# Side-chain preferences of a nanobody against phosphopantetheine adenylyltransferase

The target was phosphopantetheine adenylyltransferase from Actinomycetes: MRRAVCPGSFDPLHNGHVEVIARASNLFDEIIVAVSTNYAKSHRFDADTRIEMIRETVSSLQGISVVPMGDGLLAEFCRKAGANAIIKGLRNTTDLNYEMPMAAMNRHLTGVETVFLPTDGRYAHLSSSLIKEVSQLGGDVSEFVPRAVMRRLAESTGA

The starting binder was a nanobody (VHH): QLQLQESGPGLVKPSETLSLTCTVSGGSVDDHVSDWSWIRQPPGKGLEWIGHIIGAELTDENPSLKNRVTISVDTSKNQFSLKLSSVTAADTAVYYCARTRGGRLYFDSRGQGTLVTVSS

In silico complex, binder last:
Amino acid sequence: MRRAVCPGSFDPLHNGHVEVIARASNLFDEIIVAVSTNYAKSHRFDADTRIEMIRETVSSLQGISVVPMGDGLLAEFCRKAGANAIIKGLRNTTDLNYEMPMAAMNRHLTGVETVFLPTDGRYAHLSSSLIKEVSQLGGDVSEFVPRAVMRRLAESTGA
Amino acid sequence: QLQLQESGPGLVKPSETLSLTCTVSGGSVDDHVSDWSWIRQPPGKGLEWIGHIIGAELTDENPSLKNRVTISVDTSKNQFSLKLSSVTAADTAVYYCARTRGGRLYFDSRGQGTLVTVSS
């Protein structure tokens, strides 16, 4: 059994995330999408809503679990989950500069490895912050997010 | 050698909570690598994954059941449990607990199943 964790806030999930998750699911027997609950208190969507959007989006894919992740060490979360790898998408060299020290520290802490997947060029410009900002200003982001996310963005622009 | 046995009421009234327990023997519910799963089969239909718990605390659930599912573990009794709230007649099914690996419906061990009827 080869299991990996795809961690993140997913606030909200966008097609760059989905593409990385789907590619990771072809490399591992199981993928755990670990949704950070620490950001829910201060961000656009609460953790339950973010988890629901992901579960709906990946429901037809095999071998994917979507679970909350509390505060604490990602390396320890992976150990508890029986995962030997962390999956991170890389859009650019800025991502790499941030993620390399984290990968080395997580390996030091528990031995968990980090696997980097270069992000498809179609999505390299996406971030959850950009999606939220464009949507809040009335821009059409429907090409860049799953339907479950688009529904929730439409609901939240009235609030 | 691993054995799973469902227990709980076979009849539940609409709007109430369906509650089932799975007793695990020949293995440990908190082994931190197994997916402990609840699955059901409505009459005349295929198997439907309800949810699972990993490492005694990490839960994932079928989104079609929309926050009605609670799965928990009691390590002292080597048991894991299902609560399905606000039941309707559509929740009538044979309920199974299972240990799954490599997928939601790819179990290597399963209980014999227990019929739960939702009826007035």
């Amino acid at each position: 059994m080869r299991r990996a964790v795809c961690p993140g806030s997913f606030d909200p999930l966008h097609n760059g995330h989905v593409e990385v998750i789907a590619r990771a699911s072809n490399l591992f027997d199981e993928i755990i999408v670990a949704v950070s609950t620490n950001y829910a208190k201060s961000h656009r969507f609460d953790a339950d809503t973010r988890i629901e959007m992901i579960r709906e989006t990946v429901s037809s894919l095999q071998g994917i679990s979507v679970v909350p992740m509390g505060d604490g060490l990602l390396a320890e979360f992976c150990r508890k989950a029986g995962a030997n790898a962390i999956i991170k998408g890389l859009r650019n060299t800025t991502d790499l500069n941030y993620e390399m020290p984290m990968a080395a520290m997580n390996r030091h802490l528990t031995g968990v490895e980090t696997v980097f997947l270069p992000t498809d060029g179609r999505y390299a410009h996406l971030s959850s912050s950009l999606i939220k900002e464009v949507s809040q200003l009335g821009g059409d982001v429907s090409e860049f997010v799953p339907r479950a996310v688009m529904r929730r963005l439409a609901e939240s622009t009235g609030a | 050698q691993l054995q799973l046995q469902e227990s709980g009421p076979g009849l539940v009234k609409p709007s109430e909570t369906l509650s089932l327990t799975c007793t695990v023997s020949g293995g440990s519910v908190d082994d931190h690598v197994s997916d402990w799963s609840w699955i059901r089969q409505p009459p005349g239909k295929g198997l439907e994954w309800i949810g699972h718990i990993i490492g005694a605390e990490l839960t994932d659930e079928n989104p079609s059941l929309k926050n009605r599912v609670t799965i928990s573990v009691d390590t002292s009794k080597n048991q894991f449990s299902l609560k399905l709230s606000s039941v309707t007649a559509a929740d009538t099914a044979v309920y199974y607990c299972a240990r799954t690996r490599g997928g939601r419906l790819y179990f290597d061990s399963r209980g014999q199943g227990t019929l739960v009827t939702v009826s007035s």

The site combined strand residues of the target (R3, E30, I32 and I64 to P68), helical residues (E52, R55, F77 and R79 to A81) and adjoining loops. It offered charged side chains, accessible backbone and a hydrophobic patch formed by V67, F77 and A81. The starting nanobody met it mainly through CDR2, with further contacts from CDR1, CDR3 and the framework.

All structures and binding outcomes described here were computed, and none was measured in an assay. Residues are numbered sequentially along each chain, without an antibody numbering scheme. Every swap was made in the binder, and each variant was built on the running best and compared with it.

## CDR1 and CDR2 across the strands and helices

The first variant carried V33R in CDR1 and was predicted to bind worse than the start. The valine had only grazed target R3, and with arginine in its place the complex could not be modelled with confidence. Bringing another positive charge near R3 may have been unfavorable in this sequence, but there were no reliable contacts to support that reading. The start remained the running best.

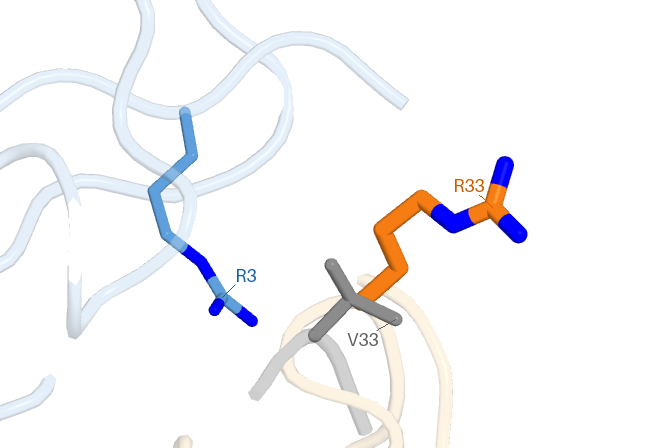
The V33R swap beside target R3, with the old side chain in gray, the new one in orange and the target in blue. Only one of the repeated predictions is pictured each time, with dashes for its possible hydrogen bonds; only those that persist from model to model count as bonds in the text.

With L58F in CDR2, predicted binding was stronger. The leucine had rested against target V67, F77 and A81, and the phenylalanine kept those contacts while also reaching K80. Nearby, binder I54 gained packing against target I32 and A81. The larger aromatic side chain probably covered the hydrophobic patch more fully, and the methylene groups of a lysine can extend such a surface. This variant became the running best.

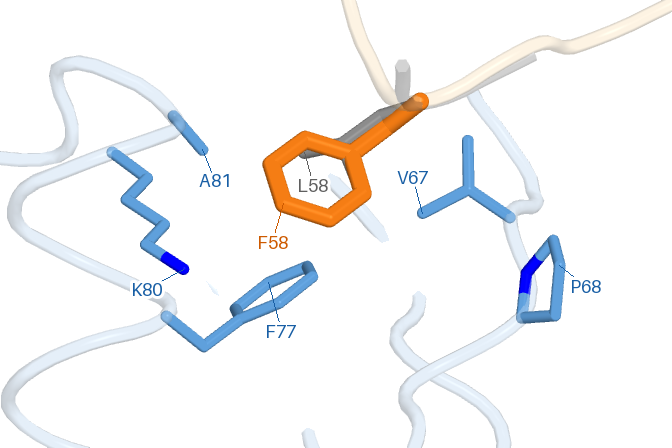
The L58F swap among target V67, P68, F77, K80 and A81.

A56S and E61Y, made together in CDR2, weakened predicted binding. Binder position 56 had no lasting contact as either alanine or serine. Binder E61, however, had formed a salt bridge with target R55, which the tyrosine merely brushed. Loss of that charge pair was the likelier cause, although the swaps were not separated and binder I54 also lost its packing on target A81. Neither swap was kept.

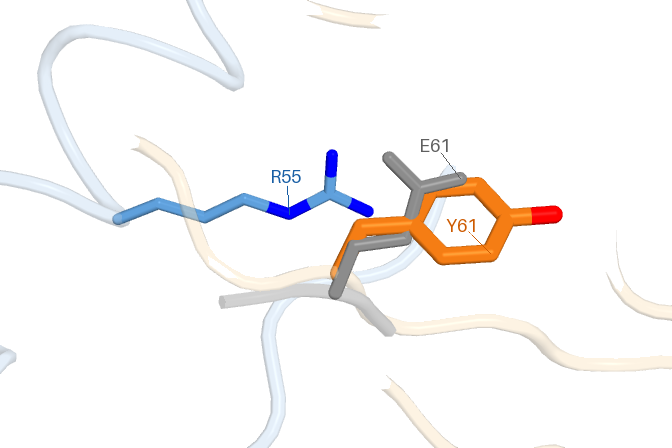
The E61Y swap next to target R55.

The charge reversal D35R in CDR1 was predicted to bind far better. The aspartate had formed a salt bridge with target R3, but it also lay close to the negative charge of target E30. Arginine paired with E30 instead, and binder R104 gained a hydrogen bond to the backbone of target I64. The swap appeared to turn a repulsion into an attraction, suggesting that an existing salt bridge can disguise a poor overall charge match. R35 joined F58 in the running best.

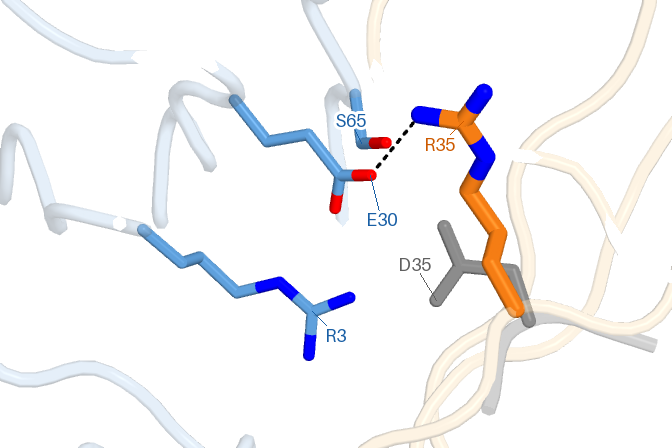
The D35R swap with target R3, E30 and S65.

The next variant combined V33R with T59I, and its predicted binding was stronger. Binder position 33 kept the backbone hydrogen bond that it now made to target R3, while the arginine added hydrogen bonds to the backbone of target M1 and G82. Its neighbor H32 gained a backbone hydrogen bond to target R3, a hydrogen bond to the backbone of R79 and packing against K80. Binder position 59 bonded to target R55 through its backbone both before and after.

The new contacts clustered in CDR1, but neither swap could be credited alone. V33R had lowered predicted binding in the starting sequence, so either its effect depended on the surrounding residues or T59I compensated for it. Both swaps were carried forward.

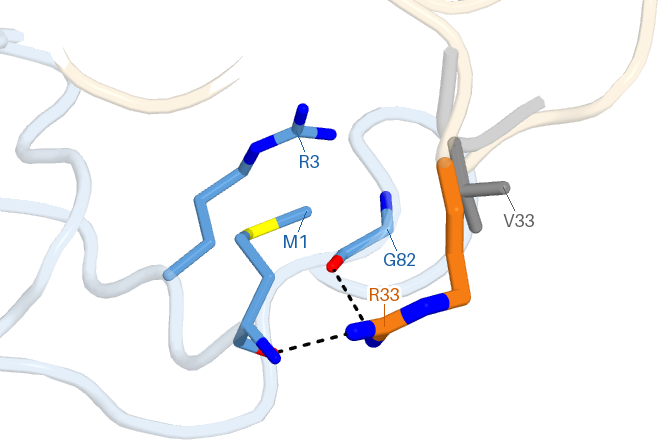
The V33R swap with target M1, R3 and G82.

## Backbone contacts of CDR1 and CDR3

H32W made predicted binding much weaker and was not retained. Tryptophan preserved the backbone hydrogen bond to target R3, but lay against G82 and gave up the histidine's contacts with R79 and K80. Binder R33 also lost its hydrogen bonds to target M1, R3 and G82, although binder I54 gained packing on R3. The bulky indole probably disturbed the fit of this whole stretch of CDR1.

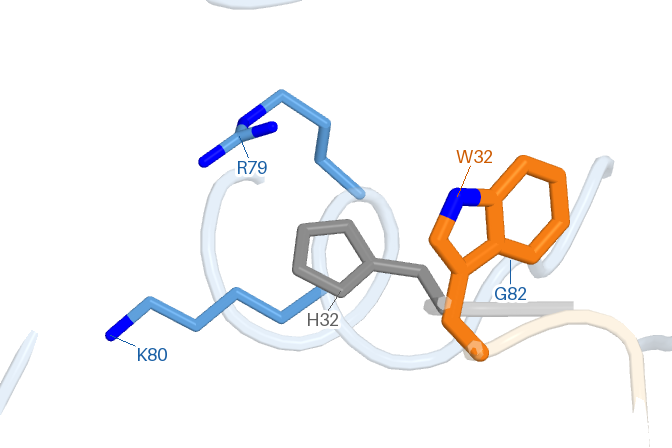
The H32W swap near target R79, K80 and G82.

In CDR3, the G102N variant was predicted to bind worse. The backbone hydrogen bond from this position to target E30 survived, and the new side chain added no contact. Farther away, binder H32 moved its hydrogen bond from the backbone of target R79 to that of K80, and binder K66 lost a salt bridge with target E52. Glycine may have allowed a loop shape less accessible to asparagine, but the local contacts did not explain the result. G102 stayed.

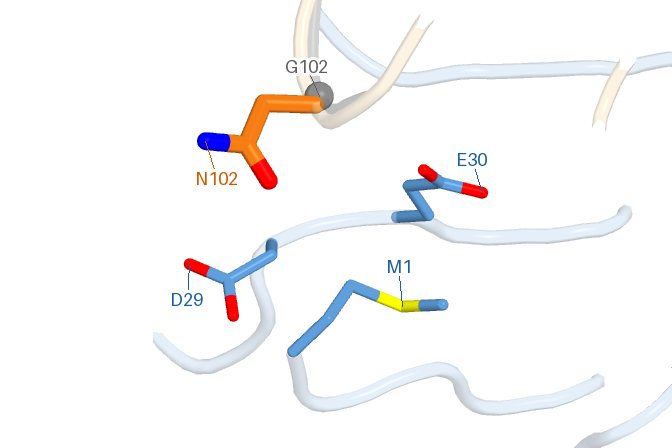
The G102N swap beside target M1, D29 and E30.

## The surface from target R55 to V67

Predicted binding fell sharply with D60I in CDR2. The aspartate had formed a salt bridge with target R55, packed against S65 and V66, and hydrogen-bonded to the V66 backbone. Isoleucine offered only packing against S65 and V67, and several contacts of binder H32, R33 and I54 shifted or disappeared. A hydrocarbon side chain apparently could not replace the polar interactions of the carboxylate, and the swap was dropped.

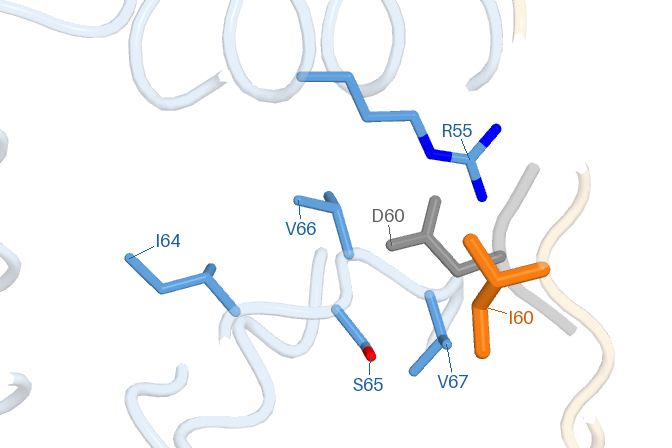
The D60I swap with target R55 and I64 to V67.

The conservative CDR3 swap R104K left predicted binding about the same. In the running best, the arginine made only glancing contact with target S59 and I64, whereas lysine formed a hydrogen bond to the I64 backbone. Such a bond from a flexible side chain may offer little advantage over bonding to water. The running best kept R104.

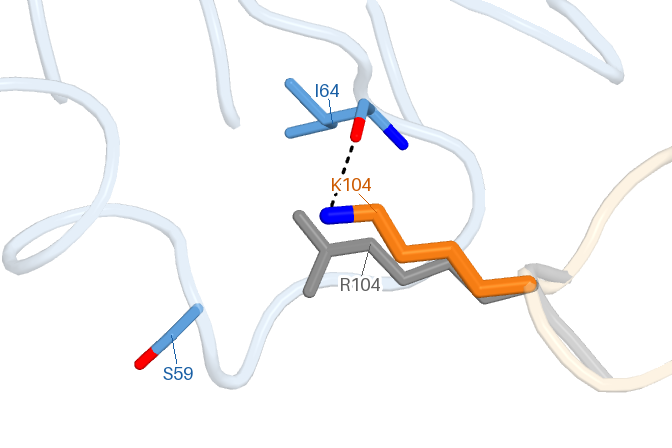
The R104K swap near target S59 and I64.

A variant pairing D60K with G102N was predicted to bind far worse and was set aside. No dependable arrangement of the complex emerged, so its new contacts were unknown. Lysine put a positive charge where binder D60 had paired with target R55, a plausible source of repulsion. However, G102N had already weakened predicted binding by itself, so the loss could not be assigned wholly to D60K.

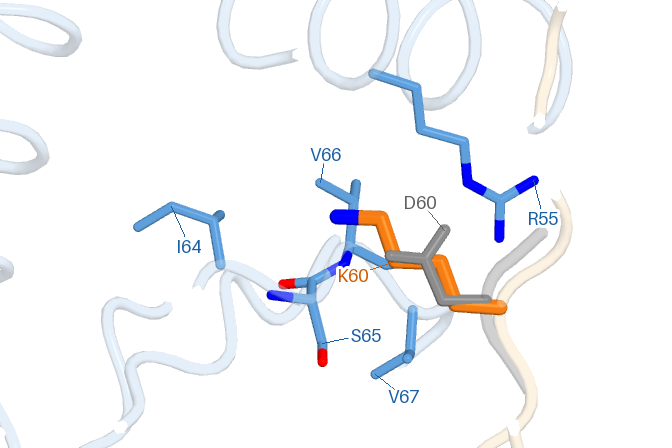
The D60K swap, laid onto the earlier design's pose, with target R55 and I64 to V67.

D60H together with R101K gave much weaker predicted binding. Histidine packed against target R55, S65 and V66 and retained the hydrogen bond to the V66 backbone, but made no salt bridge. Binder position 101 stayed marginal, skimming target M1 and E30 as arginine and only E30 as lysine. CDR1 also lost hydrogen bonds to target M1, R79 and G82. The missing negative charge was the more plausible cause, though R101K was not tested alone. Both swaps were discarded.

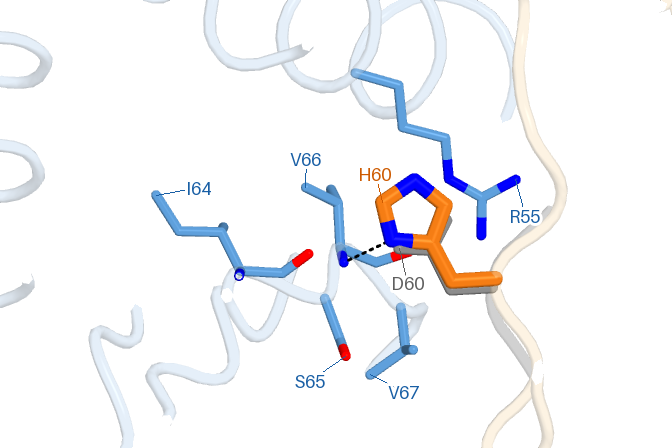
The D60H swap against target R55 and I64 to V67.

With R104H, predicted binding was essentially unchanged. Like lysine, histidine replaced the arginine's faint contacts with a hydrogen bond to the backbone of target I64. That such different side chains fared alike suggested that little depended on this bond, and the running best stood.

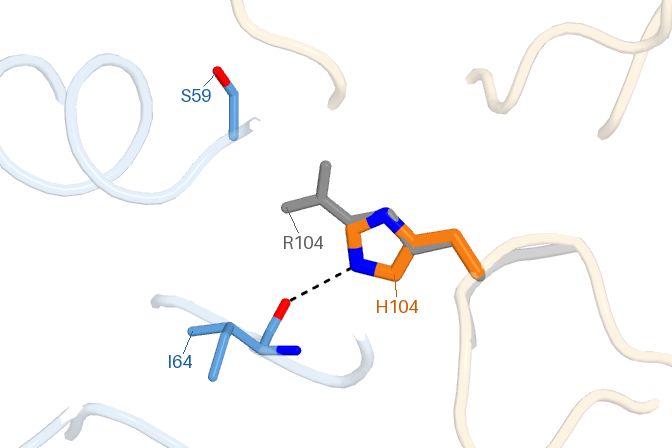
The R104H swap beside target S59 and I64.

The D60S variant was predicted to bind much worse, so the aspartate was retained. Serine still touched target S65 and hydrogen-bonded to the V66 backbone, but lost the packing on V66 and the salt bridge with R55. Elsewhere, binder K66 lost its pairing with target E52, while binder I54 gained contact with target R3. Being small and polar was evidently insufficient. Every replacement at binder position 60 had removed the negative charge, which pointed to the R55 salt bridge as the feature that mattered.

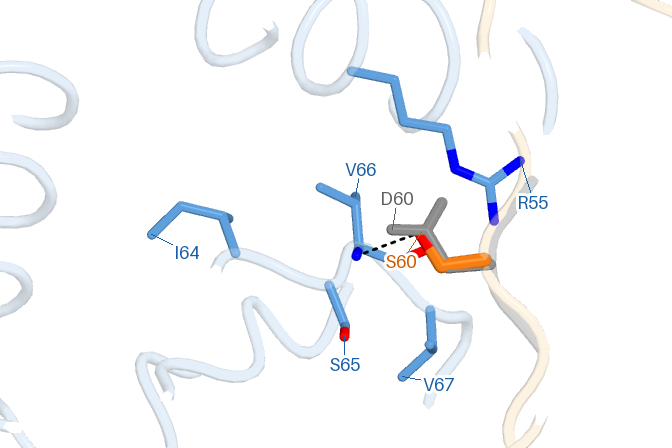
The D60S swap with target R55 and I64 to V67.

## Target E30 and the loop around G63

R35G greatly weakened predicted binding and was rejected. Without a side chain, the position lost its salt bridge with target E30 and made no persistent contact. Binder H32, R33 and I54 also lost their respective contacts with target R79, G82 and A81. A new hydrogen bond between the backbones of binder G102 and target G63 did not make up the difference. The arginine may therefore have helped to seat the neighboring loops as well as supplying a charge.

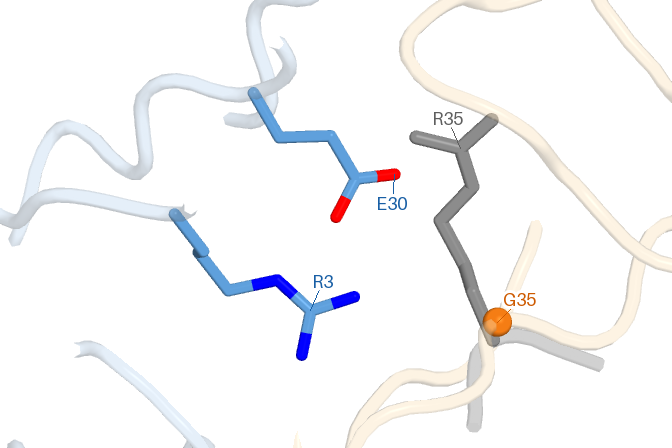
The R35G swap near target R3 and E30.

For R35H, predicted binding was far weaker than for the running best. Histidine hydrogen-bonded to target R3 and E30 and packed against E30, yet the salt bridge was gone, and the changes elsewhere matched those seen with glycine. Histidine is shorter than arginine and mostly uncharged at neutral pH, so its contacts were probably a poor substitute for the charge pair. R35 was kept.

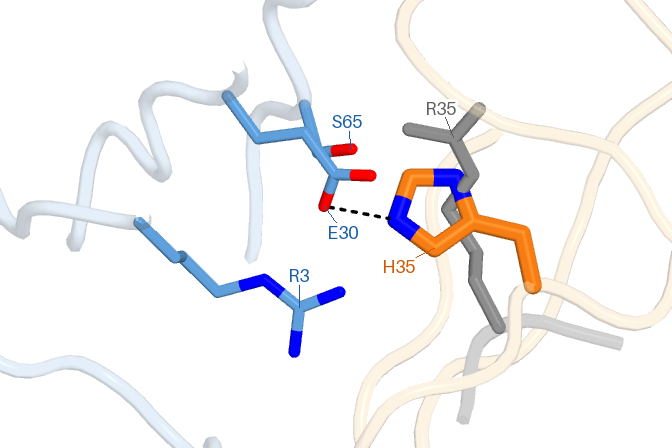
The R35H swap with target R3, E30 and S65.

The adjacent CDR3 swaps G103I and R104S produced a large drop in predicted binding. Binder G103 had only lightly touched target Q62 and G63, as R104 had S59 and I64, and the variant could not be placed reliably on the target. Those sparse contacts did not account for the loss. A branched side chain replacing glycine might have strained the loop, but an effect of the serine could not be excluded. Neither swap went forward.

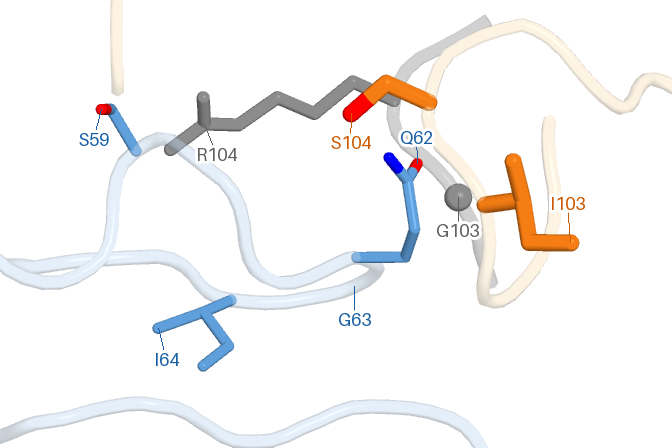
The G103I and R104S swaps with target S59, Q62, G63 and I64.

The R35N variant was predicted to bind far worse and was not adopted. Asparagine exchanged the salt bridge for hydrogen bonds to target R3 and E30. Binder R33 lost its bonds to the backbone of target M1 and G82, and binder H32 switched from the backbone of target R79 to that of K80. Taken with aspartate, glycine and histidine, this result suggested that position 35 needed the positive charge of arginine, and perhaps its reach.

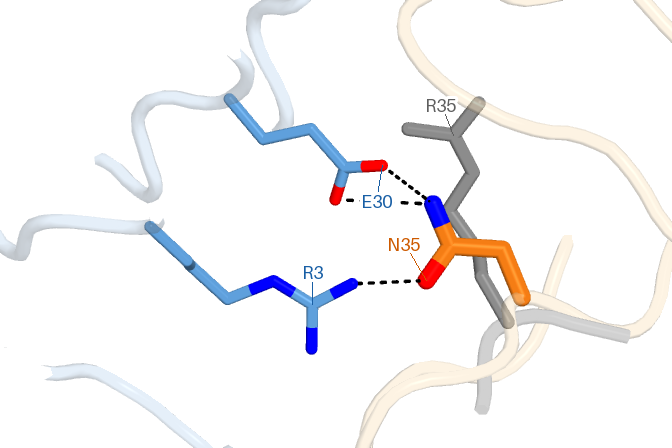
The R35N swap beside target R3 and E30.

## The helix at target R79 and K80

With G55R in the binder's CDR2, predicted binding was much weaker. The glycine had scarcely met target K80, whereas the arginine brought its positive charge close to target R79. Binder H32 lost its contacts with target R79 and K80 and lay against G82, and binder R33 lost its bond to the target M1 backbone. Repulsion and added bulk could both have unsettled CDR1. The glycine was retained.

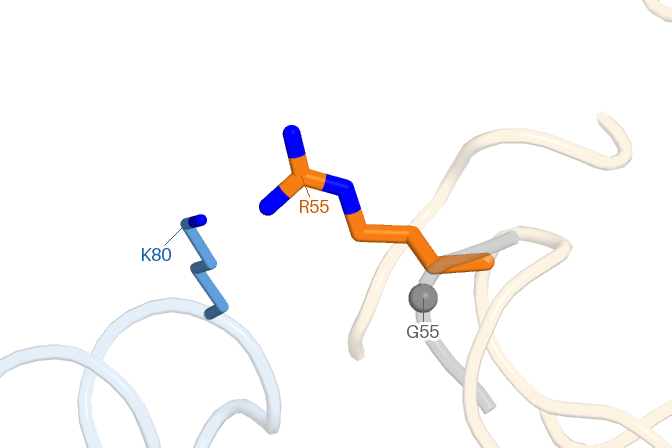
The binder's G55R swap next to target K80.

## The interface as a whole

The best design overall carried V33R, D35R, L58F and T59I. It was predicted to bind far better than the start, and its interface was modelled with confidence.

Its sequence was: QLQLQESGPGLVKPSETLSLTCTVSGGSVDDHRSRWSWIRQPPGKGLEWIGHIIGAEFIDENPSLKNRVTISVDTSKNQFSLKLSSVTAADTAVYYCARTRGGRLYFDSRGQGTLVTVSS

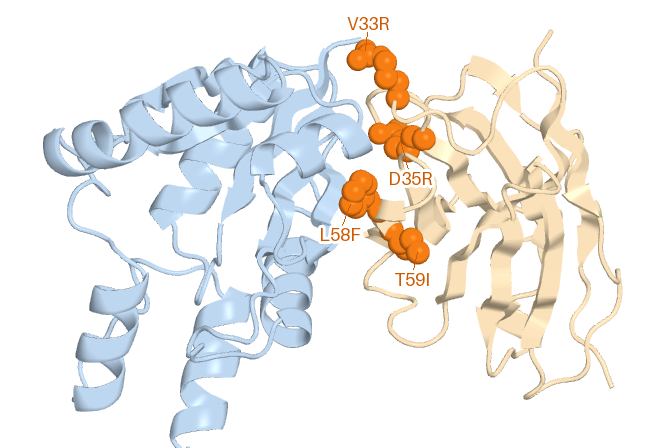
The final complex, with the target in pale blue, the binder in pale orange and the side chains that differ from the start as orange spheres.

Above all, the predictions favored matched charges: arginine at binder position 35 facing target E30, and aspartate at binder position 60 facing target R55. Neutral replacements fell well short at both, even when they formed hydrogen bonds. Glutamate at binder position 61 also appeared useful against R55, though the evidence came from a paired swap. On the hydrophobic patch of target V67, F77 and A81, phenylalanine was preferred to leucine at binder position 58, with binder I54 packing alongside. In CDR1, histidine was favored over tryptophan at position 32, and H32 and R33 both engaged the target's backbone, although R33 was favored only together with I59 and after R35 and F58 were in place.

Binder position 104 accepted arginine, lysine or histidine about equally. The predictions argued against placing a large positive side chain at binder position 55, near target R79, and more generally favored leaving the binder's loop glycines intact at 55, 102 and, less certainly, 103, even where they made little contact with the target.